# Mutating a minibinder against the phosphocarrier protein HPr

Target, bacterial HPr: MEREIKEDKMLEFQYVIKDETGLHARPAGMLAKLVKDADCAVTITKGDKSIDAGKLIAVMGLGIHKGDEITVSADDEEVLVRLKEFFETYL

Starting minibinder, 94 residues: SIEKKVYFVIFIIINLALIMVKRGESQEEIVKTLSSNIELFEEEMEGKLDIPLEVDEDGNIFLIFYFENDNGEEKVEVIFLKKEGDGFTVEYLQ

Computed backbone of the complex, before any changes:
């Protein structure tokens, strides 16, 4: 059985926002709490801008709307699974 | 219910913010008064309501209400005091 050698880089997933209102204040607040409770650095990237997902003000400042593609990055696989579930459930 | 109590607290805090804004109170006075009232409400709600207050680099004030509704679902409500000139406006964000 071959073992795949992973490169030394951050874990991430891409997501296209489906919610009609986008990543607005309420889901941004829920996201920030999830990130803070996980005690893990999480980054959201839209285009060439990257921000700390644990900061509600920064998340809202990205201006994420329906149809926008974002990248969610963290160095904890379990945290990314929970984040992916969050986006699929609320956004 | 807990959820009804939370929305009543939100209502009280919105009206307090509107009064302070109308009186022309400074950002420092608004933050101090809101923080004191928040602490009392959080204590009264016995950990079922958490209301962090955040100020951004432009001087805007965010009140972030974290609670569970009556179905046990996590909810967030946000009140935004937007700095406009020498004063503020109060918005309930969606």
């Amino acid at each position: 059985m071959e073992r795949e050698i992973k490169e030394d880089k951050m874990l991430e997933f891409q997501y296209v926002i489906k919610d009609e209102t986008g990543l607005h204040a309420r889901p941004a607040g829920m996201l920030a709490k999830l990130v803070k409770d996980a005690d893990c650095a999480v980054t959201i990237t839209k285009g060439d801008k990257s921000i700390d997902a644990g900061k509600l003000i920064a998340v809202m400042g990205l201006g994420i709307h329906k149809g926008d593609e974002i990248t969610v990055s963290a160095d904890d696989e379990e945290v990314l699974v929970r984040l992916k579930e969050f986006f699929e459930t609320y956004l | 219910s807990i959820e009804k109590k939370v929305y009543f607290v939100i209502f009280i805090i919105i009206n307090l913010a509107l009064i302070m804004v109308k009186r022309g109170e400074s950002q420092e006075e608004i933050v101090k008064t809101l923080s004191s009232n928040i602490e009392l409400f959080e204590e009264e709600m016995e950990g079922k309501l958490d209301i962090p207050l955040e100020v951004d680099e432009d001087g805007n004030i965010f009140l972030i209400f974290y609670f569970e509704n009556d179905n046990g679902e996590e909810k967030v409500e946000v009140i935004f005091l937007k700095k406009e000139g020498d004063g503020f406006t109060v918005e309930y964000l969606q």

The binder lays its β-sheet against a largely helical site on HPr. The target offers nonpolar surface at A25, M30, L56 and I57, accessible backbone at G29, and positive charges at R26 and K33.

In the starting design, binder D56 and F62 rest against target I57, and binder I64 against target L56. Binder Y66 and V76 cover the helix around target G29, while binder V78 and L93 meet target A25. Binder E77 and Q94 make polar contacts around target R26.

All structures and effects described here come from computation rather than experiment. Each design is made from, and compared with, the template, meaning the best design so far.

## I64S and E77D

What happens when binder I64 becomes serine and E77 becomes aspartate?

Prediction: The design ranks far lower. In the template, I64 touches target L56 and E77 forms a salt bridge with target R26, whereas the mutant has no reliable placement on HPr. Serine gives up nonpolar surface and aspartate has a shorter reach, so either could be responsible.

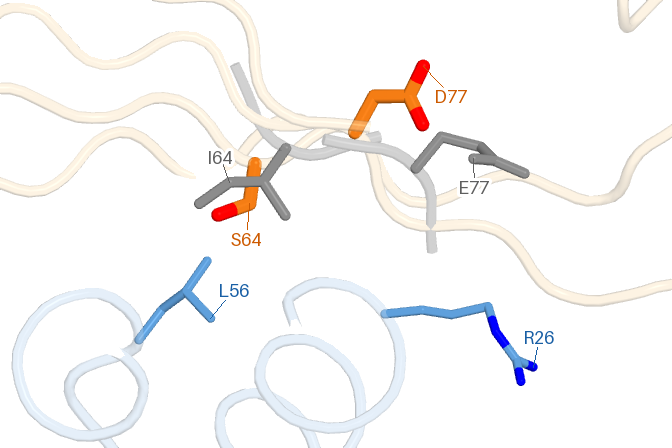
I64S and E77D near target R26 and L56, with old side chains in gray, new ones in orange and target residues in blue. These views use one predicted model apiece and draw its polar contacts as dashes; the text counts only contacts that most of the models share.

## E77W

How does tryptophan fare in place of binder E77?

Prediction: The mutation is predicted to be severely damaging. Glutamate pairs with target R26, but with tryptophan no dependable complex emerges. Lost charge, added bulk or both may be the cause.

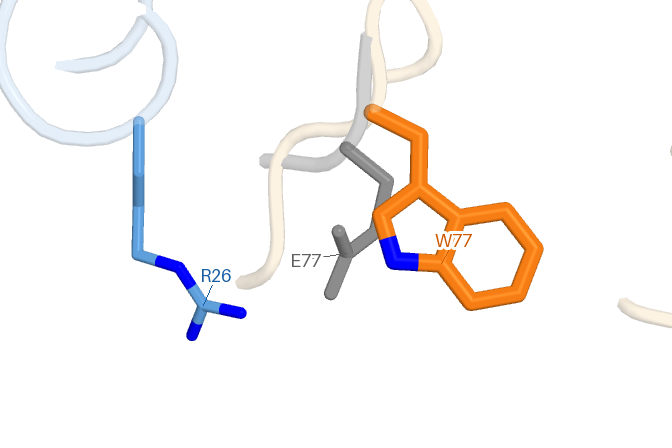
E77W beside target R26.

## F62M, E74W and V76T

What follows from combining F62M, E74W and V76T in the binder's sheet?

Prediction: Predicted affinity falls steeply. F62 originally lies against target I57 and V76 against target G29 and M30, while E74 has no lasting partner. The mutant's position is uncertain. Losing the ring at 62 or adding polarity at 76 could weaken the packing, but neither is tested apart from the new tryptophan.

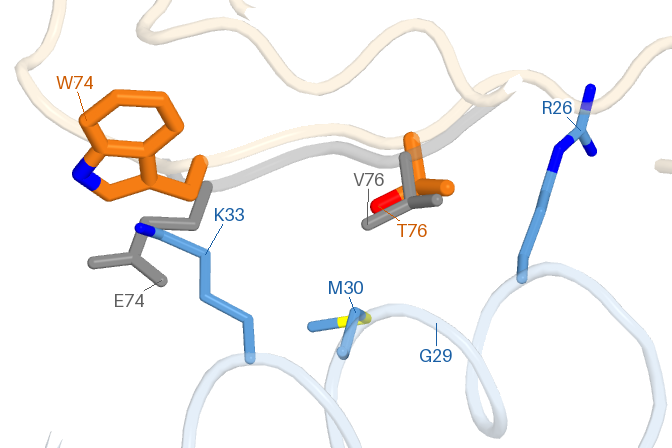
V76T and E74W, overlaid on the template's pose, near target R26, G29, M30 and K33.

## E77Q and Q94M

What if binder E77 becomes glutamine and the terminal Q94 becomes methionine?

Prediction: The pair is predicted to destabilize the complex greatly. Both original side chains engage target R26, and the backbone of Q94 hydrogen-bonds to target H24 and A25. The mutant finds no convincing position, perhaps because R26 loses its charged partner and its hydrogen-bonding partner at once.

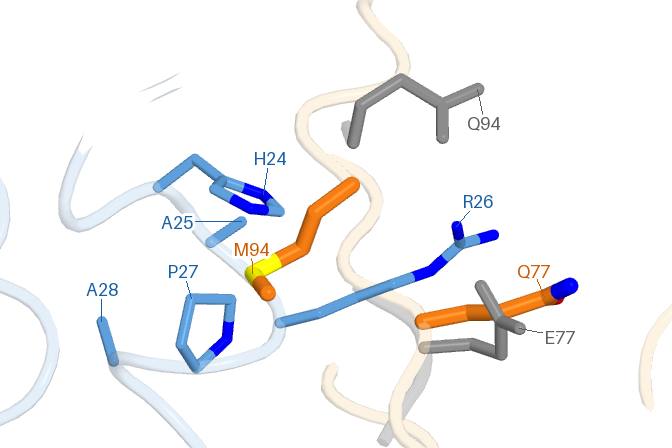
Q94M and E77Q, overlaid on the template's pose, near target H24, A25 and R26.

## Y66D

What does aspartate do in place of binder Y66?

Prediction: It is predicted to diminish binding sharply. Tyrosine lies over target G29 and K33 and hydrogen-bonds to the G29 backbone. With aspartate, the binder cannot be placed reliably. Glycine leaves room on a helix for a flat ring, and a short carboxylate probably cannot fill it, even with a lysine nearby.

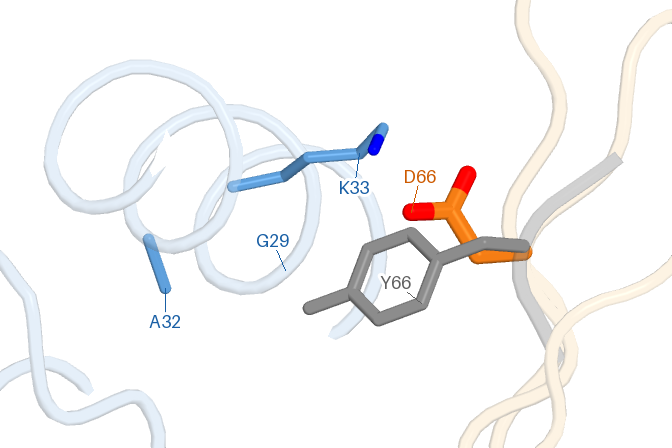
Y66D, overlaid on the template's pose, near target G29, A32 and K33.

## P52V

What is the effect of valine replacing P52 in the binder's first strand?

Prediction: Predicted affinity rises greatly, and this design becomes the template. Neither residue keeps in contact with HPr, but nearby binder E54 now settles against target K55 and L56 and hydrogen-bonds to the L56 backbone. Proline lacks a backbone NH and fits poorly in strands, whereas valine favors them, so a more regular strand plausibly brings E54 into position.

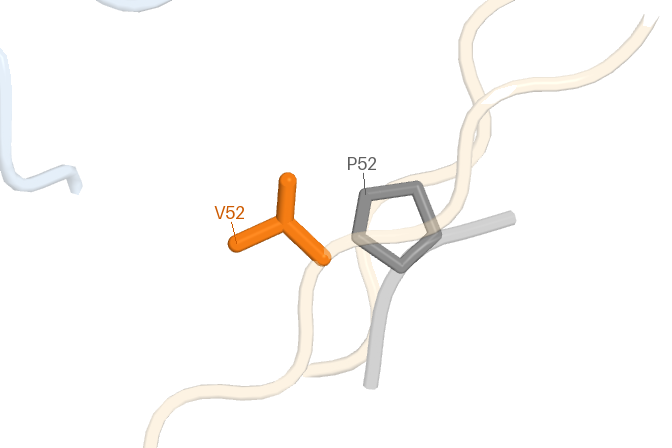
P52V, with no target residue close enough to draw.

## D56E and V78F

How does the new template respond to the larger side chains of D56E and V78F?

Prediction: The design ranks far lower. In the template, binder D56 touches target I57, and binder V78 sits against target A25 and L56. The mutant has no well-defined binding position. Phenylalanine may crowd that space, although the longer glutamate could also contribute.

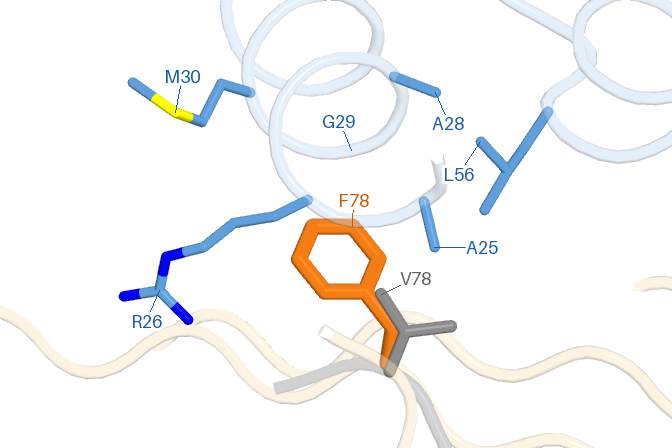
V78F among target A25, R26, G29, M30 and L56.

## D56M

What happens when binder D56 alone becomes methionine?

Prediction: The mutation is predicted to be highly damaging. Methionine touches target I57 just as aspartate does, but binder E54 loses its contacts with target K55 and L56, including the hydrogen bond to the L56 backbone. Aspartate may help set the strand's geometry, a role that a greasier side chain need not fill.

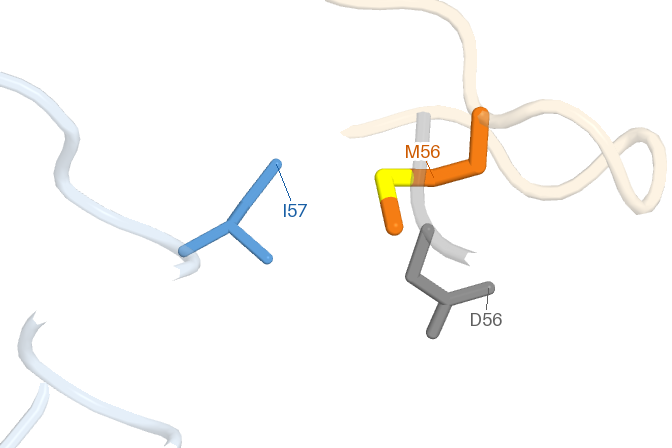
D56M beside target I57.

## D50T, Y66K and V78L

What do binder mutations D50T, Y66K and V78L do together?

Prediction: They are predicted to destabilize the complex severely. D50 has no persistent contact in this template, while Y66 covers target G29 and K33, and V78 meets target A25 and L56. No trustworthy arrangement emerges for the mutant. Replacing the ring with a positive charge near K33 is a plausible cause, though it is not isolated.

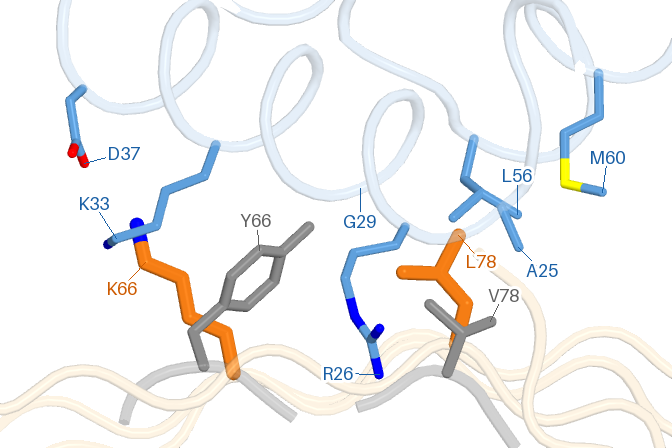
Y66K and V78L, overlaid on the template's pose, near target A25, G29, K33 and L56.

## Q94L

How does leucine compare with glutamine at the binder's last position?

Prediction: It is predicted to be tolerated, ranking about the same, and the template keeps Q94. The hydrogen bonds to target H24 and from the glutamine side chain to target R26 disappear, but backbone-to-backbone bonds with target A25 and R26 remain. This suggests that the main chain does much of the work here.

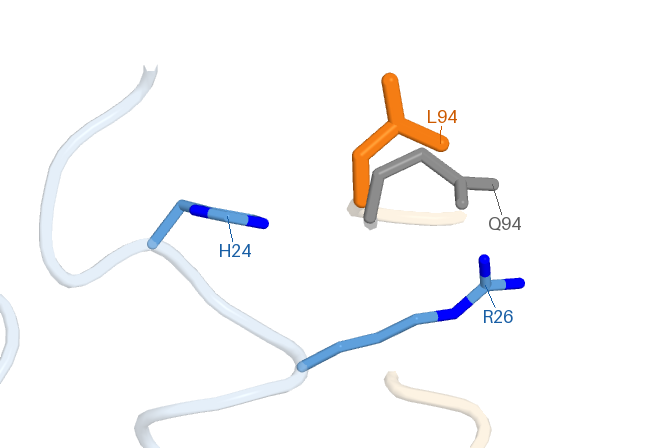
Q94L near target H24 and R26.

## L93I

What happens when binder L93 is exchanged for its isomer, isoleucine?

Prediction: Predicted affinity falls sharply. Leucine rests on target A25, while the isoleucine design has no reliable placement. Branching closer to the backbone may spoil the fit, so shape appears to matter even when size and hydrophobicity are conserved.

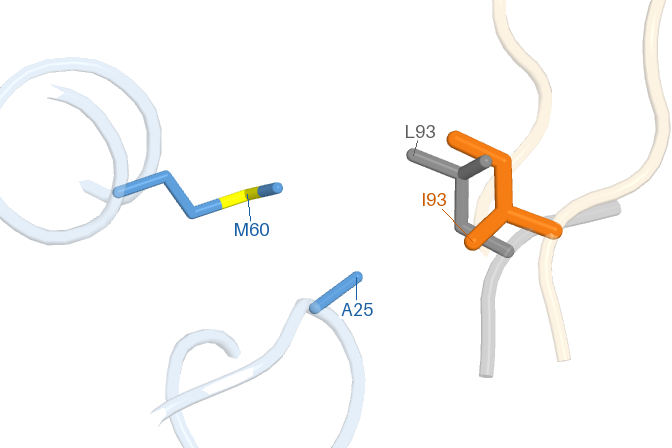
L93I near target A25 and M60.

## E54I and F62W

What comes of making binder E54 an isoleucine and F62 a tryptophan?

Prediction: The pair is predicted to diminish binding. E54 lies along target K55, L56 and I57 and hydrogen-bonds to the L56 and I57 backbone, whereas isoleucine only grazes I57. Tryptophan keeps the ring's contacts with L56 and I57. Elsewhere, binder Y66 loses target G29 and binder V78 loses target L56. The missing carboxylate, a good acceptor for backbone NH groups, may explain this, or the larger ring may shift the sheet.

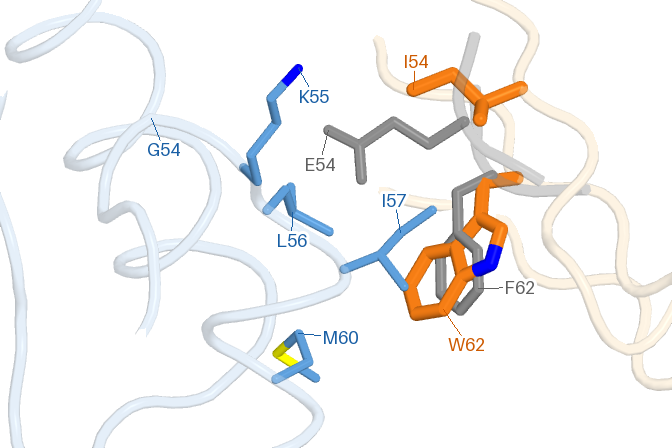
E54I and F62W near target K55, L56 and I57.

## I64L and V78I

How do the conservative binder mutations I64L and V78I fare together?

Prediction: They are predicted to boost binding, and both enter the template. Position 64 still touches target L56, and position 78 still touches target A25 and L56. Binder V76 loses target G29 and M30, and binder Q94 loses its bond to target H24. These contacts do not explain the gain, though a snugger fit around L56 is possible.

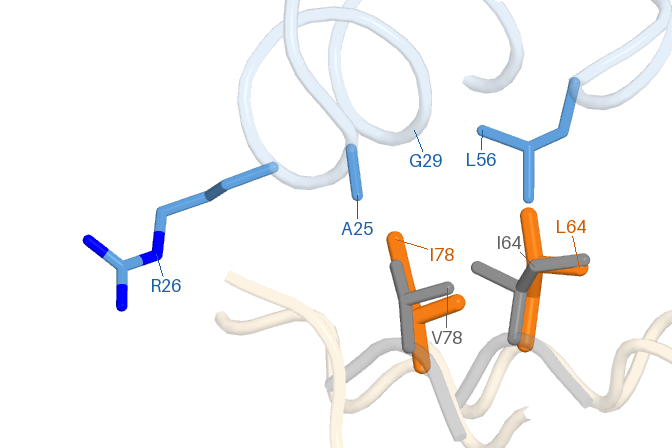
V78I and I64L near target A25, R26, G29 and L56.

## E42K, E68K and N71K

What is the effect of lysines at binder positions 42, 68 and 71?

Prediction: The design ranks far lower. None of these positions holds a target contact before or after, yet the interface rearranges. Binder D50 loses a salt bridge that the template now makes with target K33. Binder E54 gives up target K55 and its bond to the L56 backbone, pairing instead with target K36, while binder V76 and E77 pick up target R26. The added positive charge may be unfavorable against so basic a site.

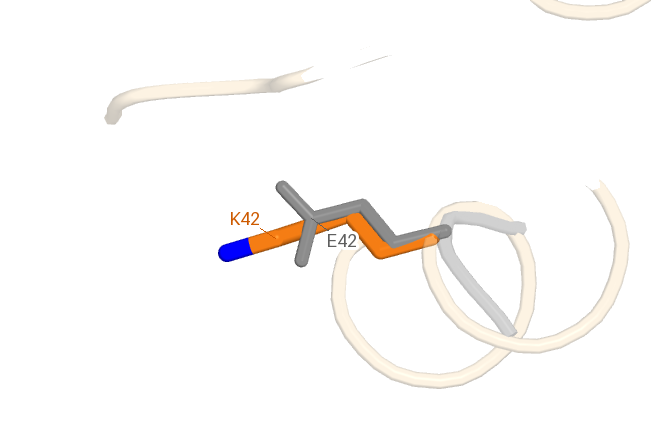
E42K, with the old binder overlaid on the new pose and no target residue close enough to draw.

## N60S, K75Q and Q94E

What happens when the binder takes on N60S, K75Q and Q94E?

Prediction: The combination is predicted to be advantageous and becomes the template. E94 keeps the backbone bonds to target A25 and R26 and replaces glutamine's hydrogen bond to R26 with a salt bridge. Position 75, previously without a steady partner, brushes R26, while position 60 stays out of contact. Binder V76 regains target M30. Better charge matching around R26 is a reasonable explanation, but no single mutation can be credited.

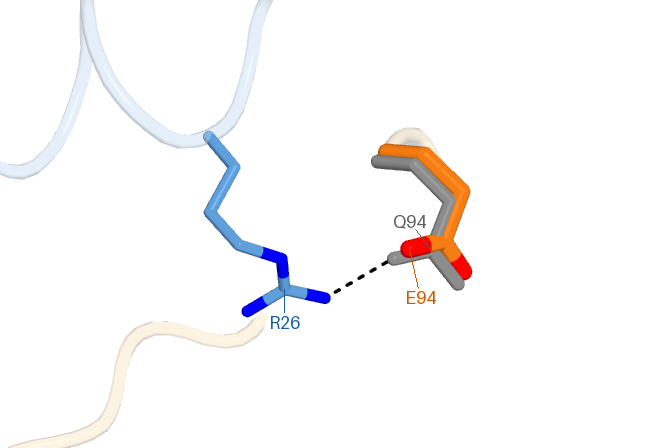
Q94E beside target R26.

## D50Q, F62Y and Y66T

How does a binder carrying D50Q, F62Y and Y66T compare?

Prediction: Predicted affinity falls. D50 forms salt bridges with target K33 and K36, whereas glutamine only skims target K33 and D37. Y62 keeps target L56 and I57 and adds M60. T66 retains target K33 but loses G29. Binder L64 moves from target L56 to G29, and binder E74 pairs with target K33. The new contacts apparently fail to make up for the lost ones.

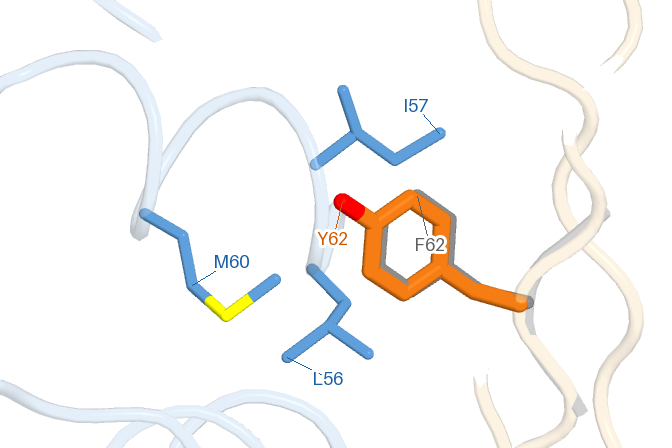
F62Y near target L56, I57 and M60.

## Y66F

What happens when binder Y66 loses only its hydroxyl group?

Prediction: The design ranks lower. Phenylalanine still covers target G29 and K33 but cannot hydrogen-bond to the G29 backbone, and binder V76 loses target M30. The hydroxyl probably helps anchor the ring on the helix.

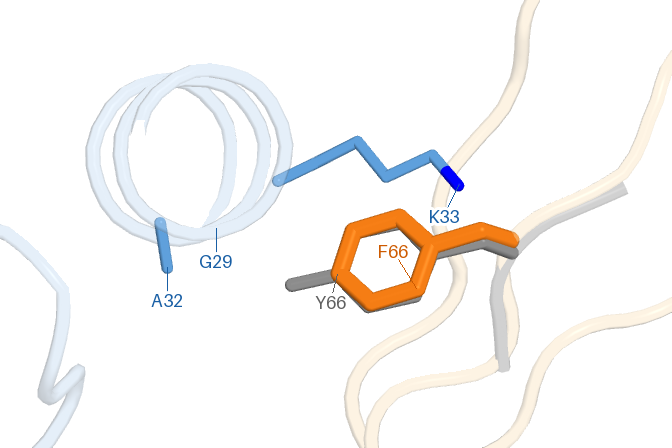
Y66F near target G29, A32 and K33.

## E43K

What does reversing the charge of E43, in the binder's second helix, do?

Prediction: Predicted affinity is essentially unchanged, and the template keeps E43. Neither side chain has a lasting contact with HPr, which suggests that a lone charge reversal can be absorbed here.

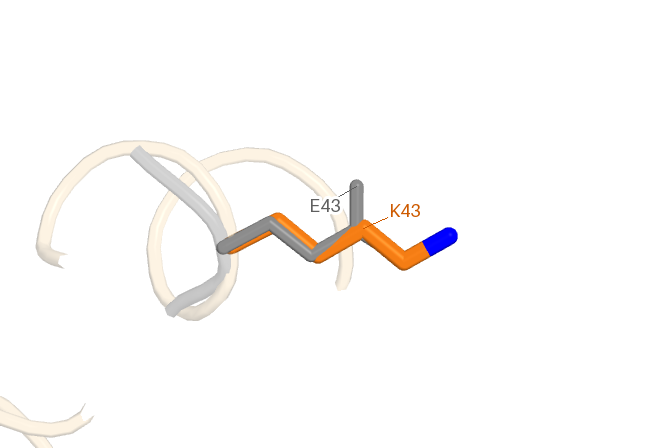
E43K, with no target residue close enough to draw.

## The final design

The best design overall carries P52V, N60S, I64L, K75Q, V78I and Q94E. It ranks far higher than the start, and its interface is predicted with confidence.

Final sequence: SIEKKVYFVIFIIINLALIMVKRGESQEEIVKTLSSNIELFEEEMEGKLDIVLEVDEDGSIFLLFYFENDNGEEQVEIIFLKKEGDGFTVEYLE

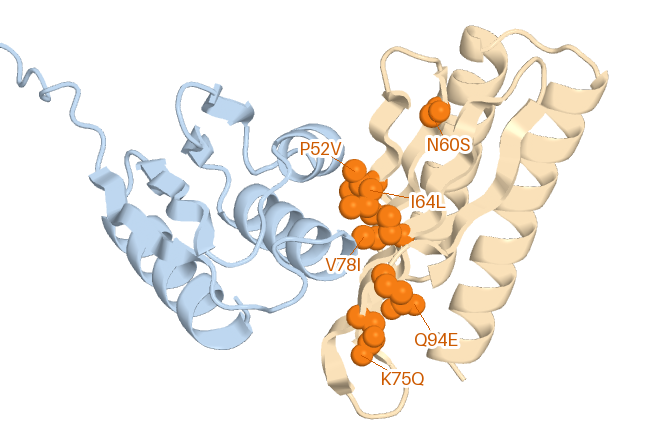
The final complex, with HPr in pale blue, the binder in pale orange and side chains that differ from the start as orange spheres.

## What HPr wants from a binder

The predictions favor a closely fitted nonpolar center, with binder F62, L64, I78 and L93 covering target A25, L56 and I57, and binder V76 on target M30. At binder position 66 they favor tyrosine, which supplies both a ring and a hydrogen bond to target G29.

Around this center they favor acidic binder residues: D50 for target K33 and K36, E54 for the backbone of target L56 and I57, and E94 for target R26, although the backbone at 94 seems to matter more than its side chain. Valine at binder position 52 and aspartate at 56 appear to keep E54 in place. Binder E77 has no steady contact in the final interface, yet every design that replaces it ranks far lower.

The predictions argue against proline at binder position 52, methionine at 56, isoleucine at 93 and the tested replacements of Y66. They also caution against adding several lysines at once, even at positions that do not touch this positively charged site.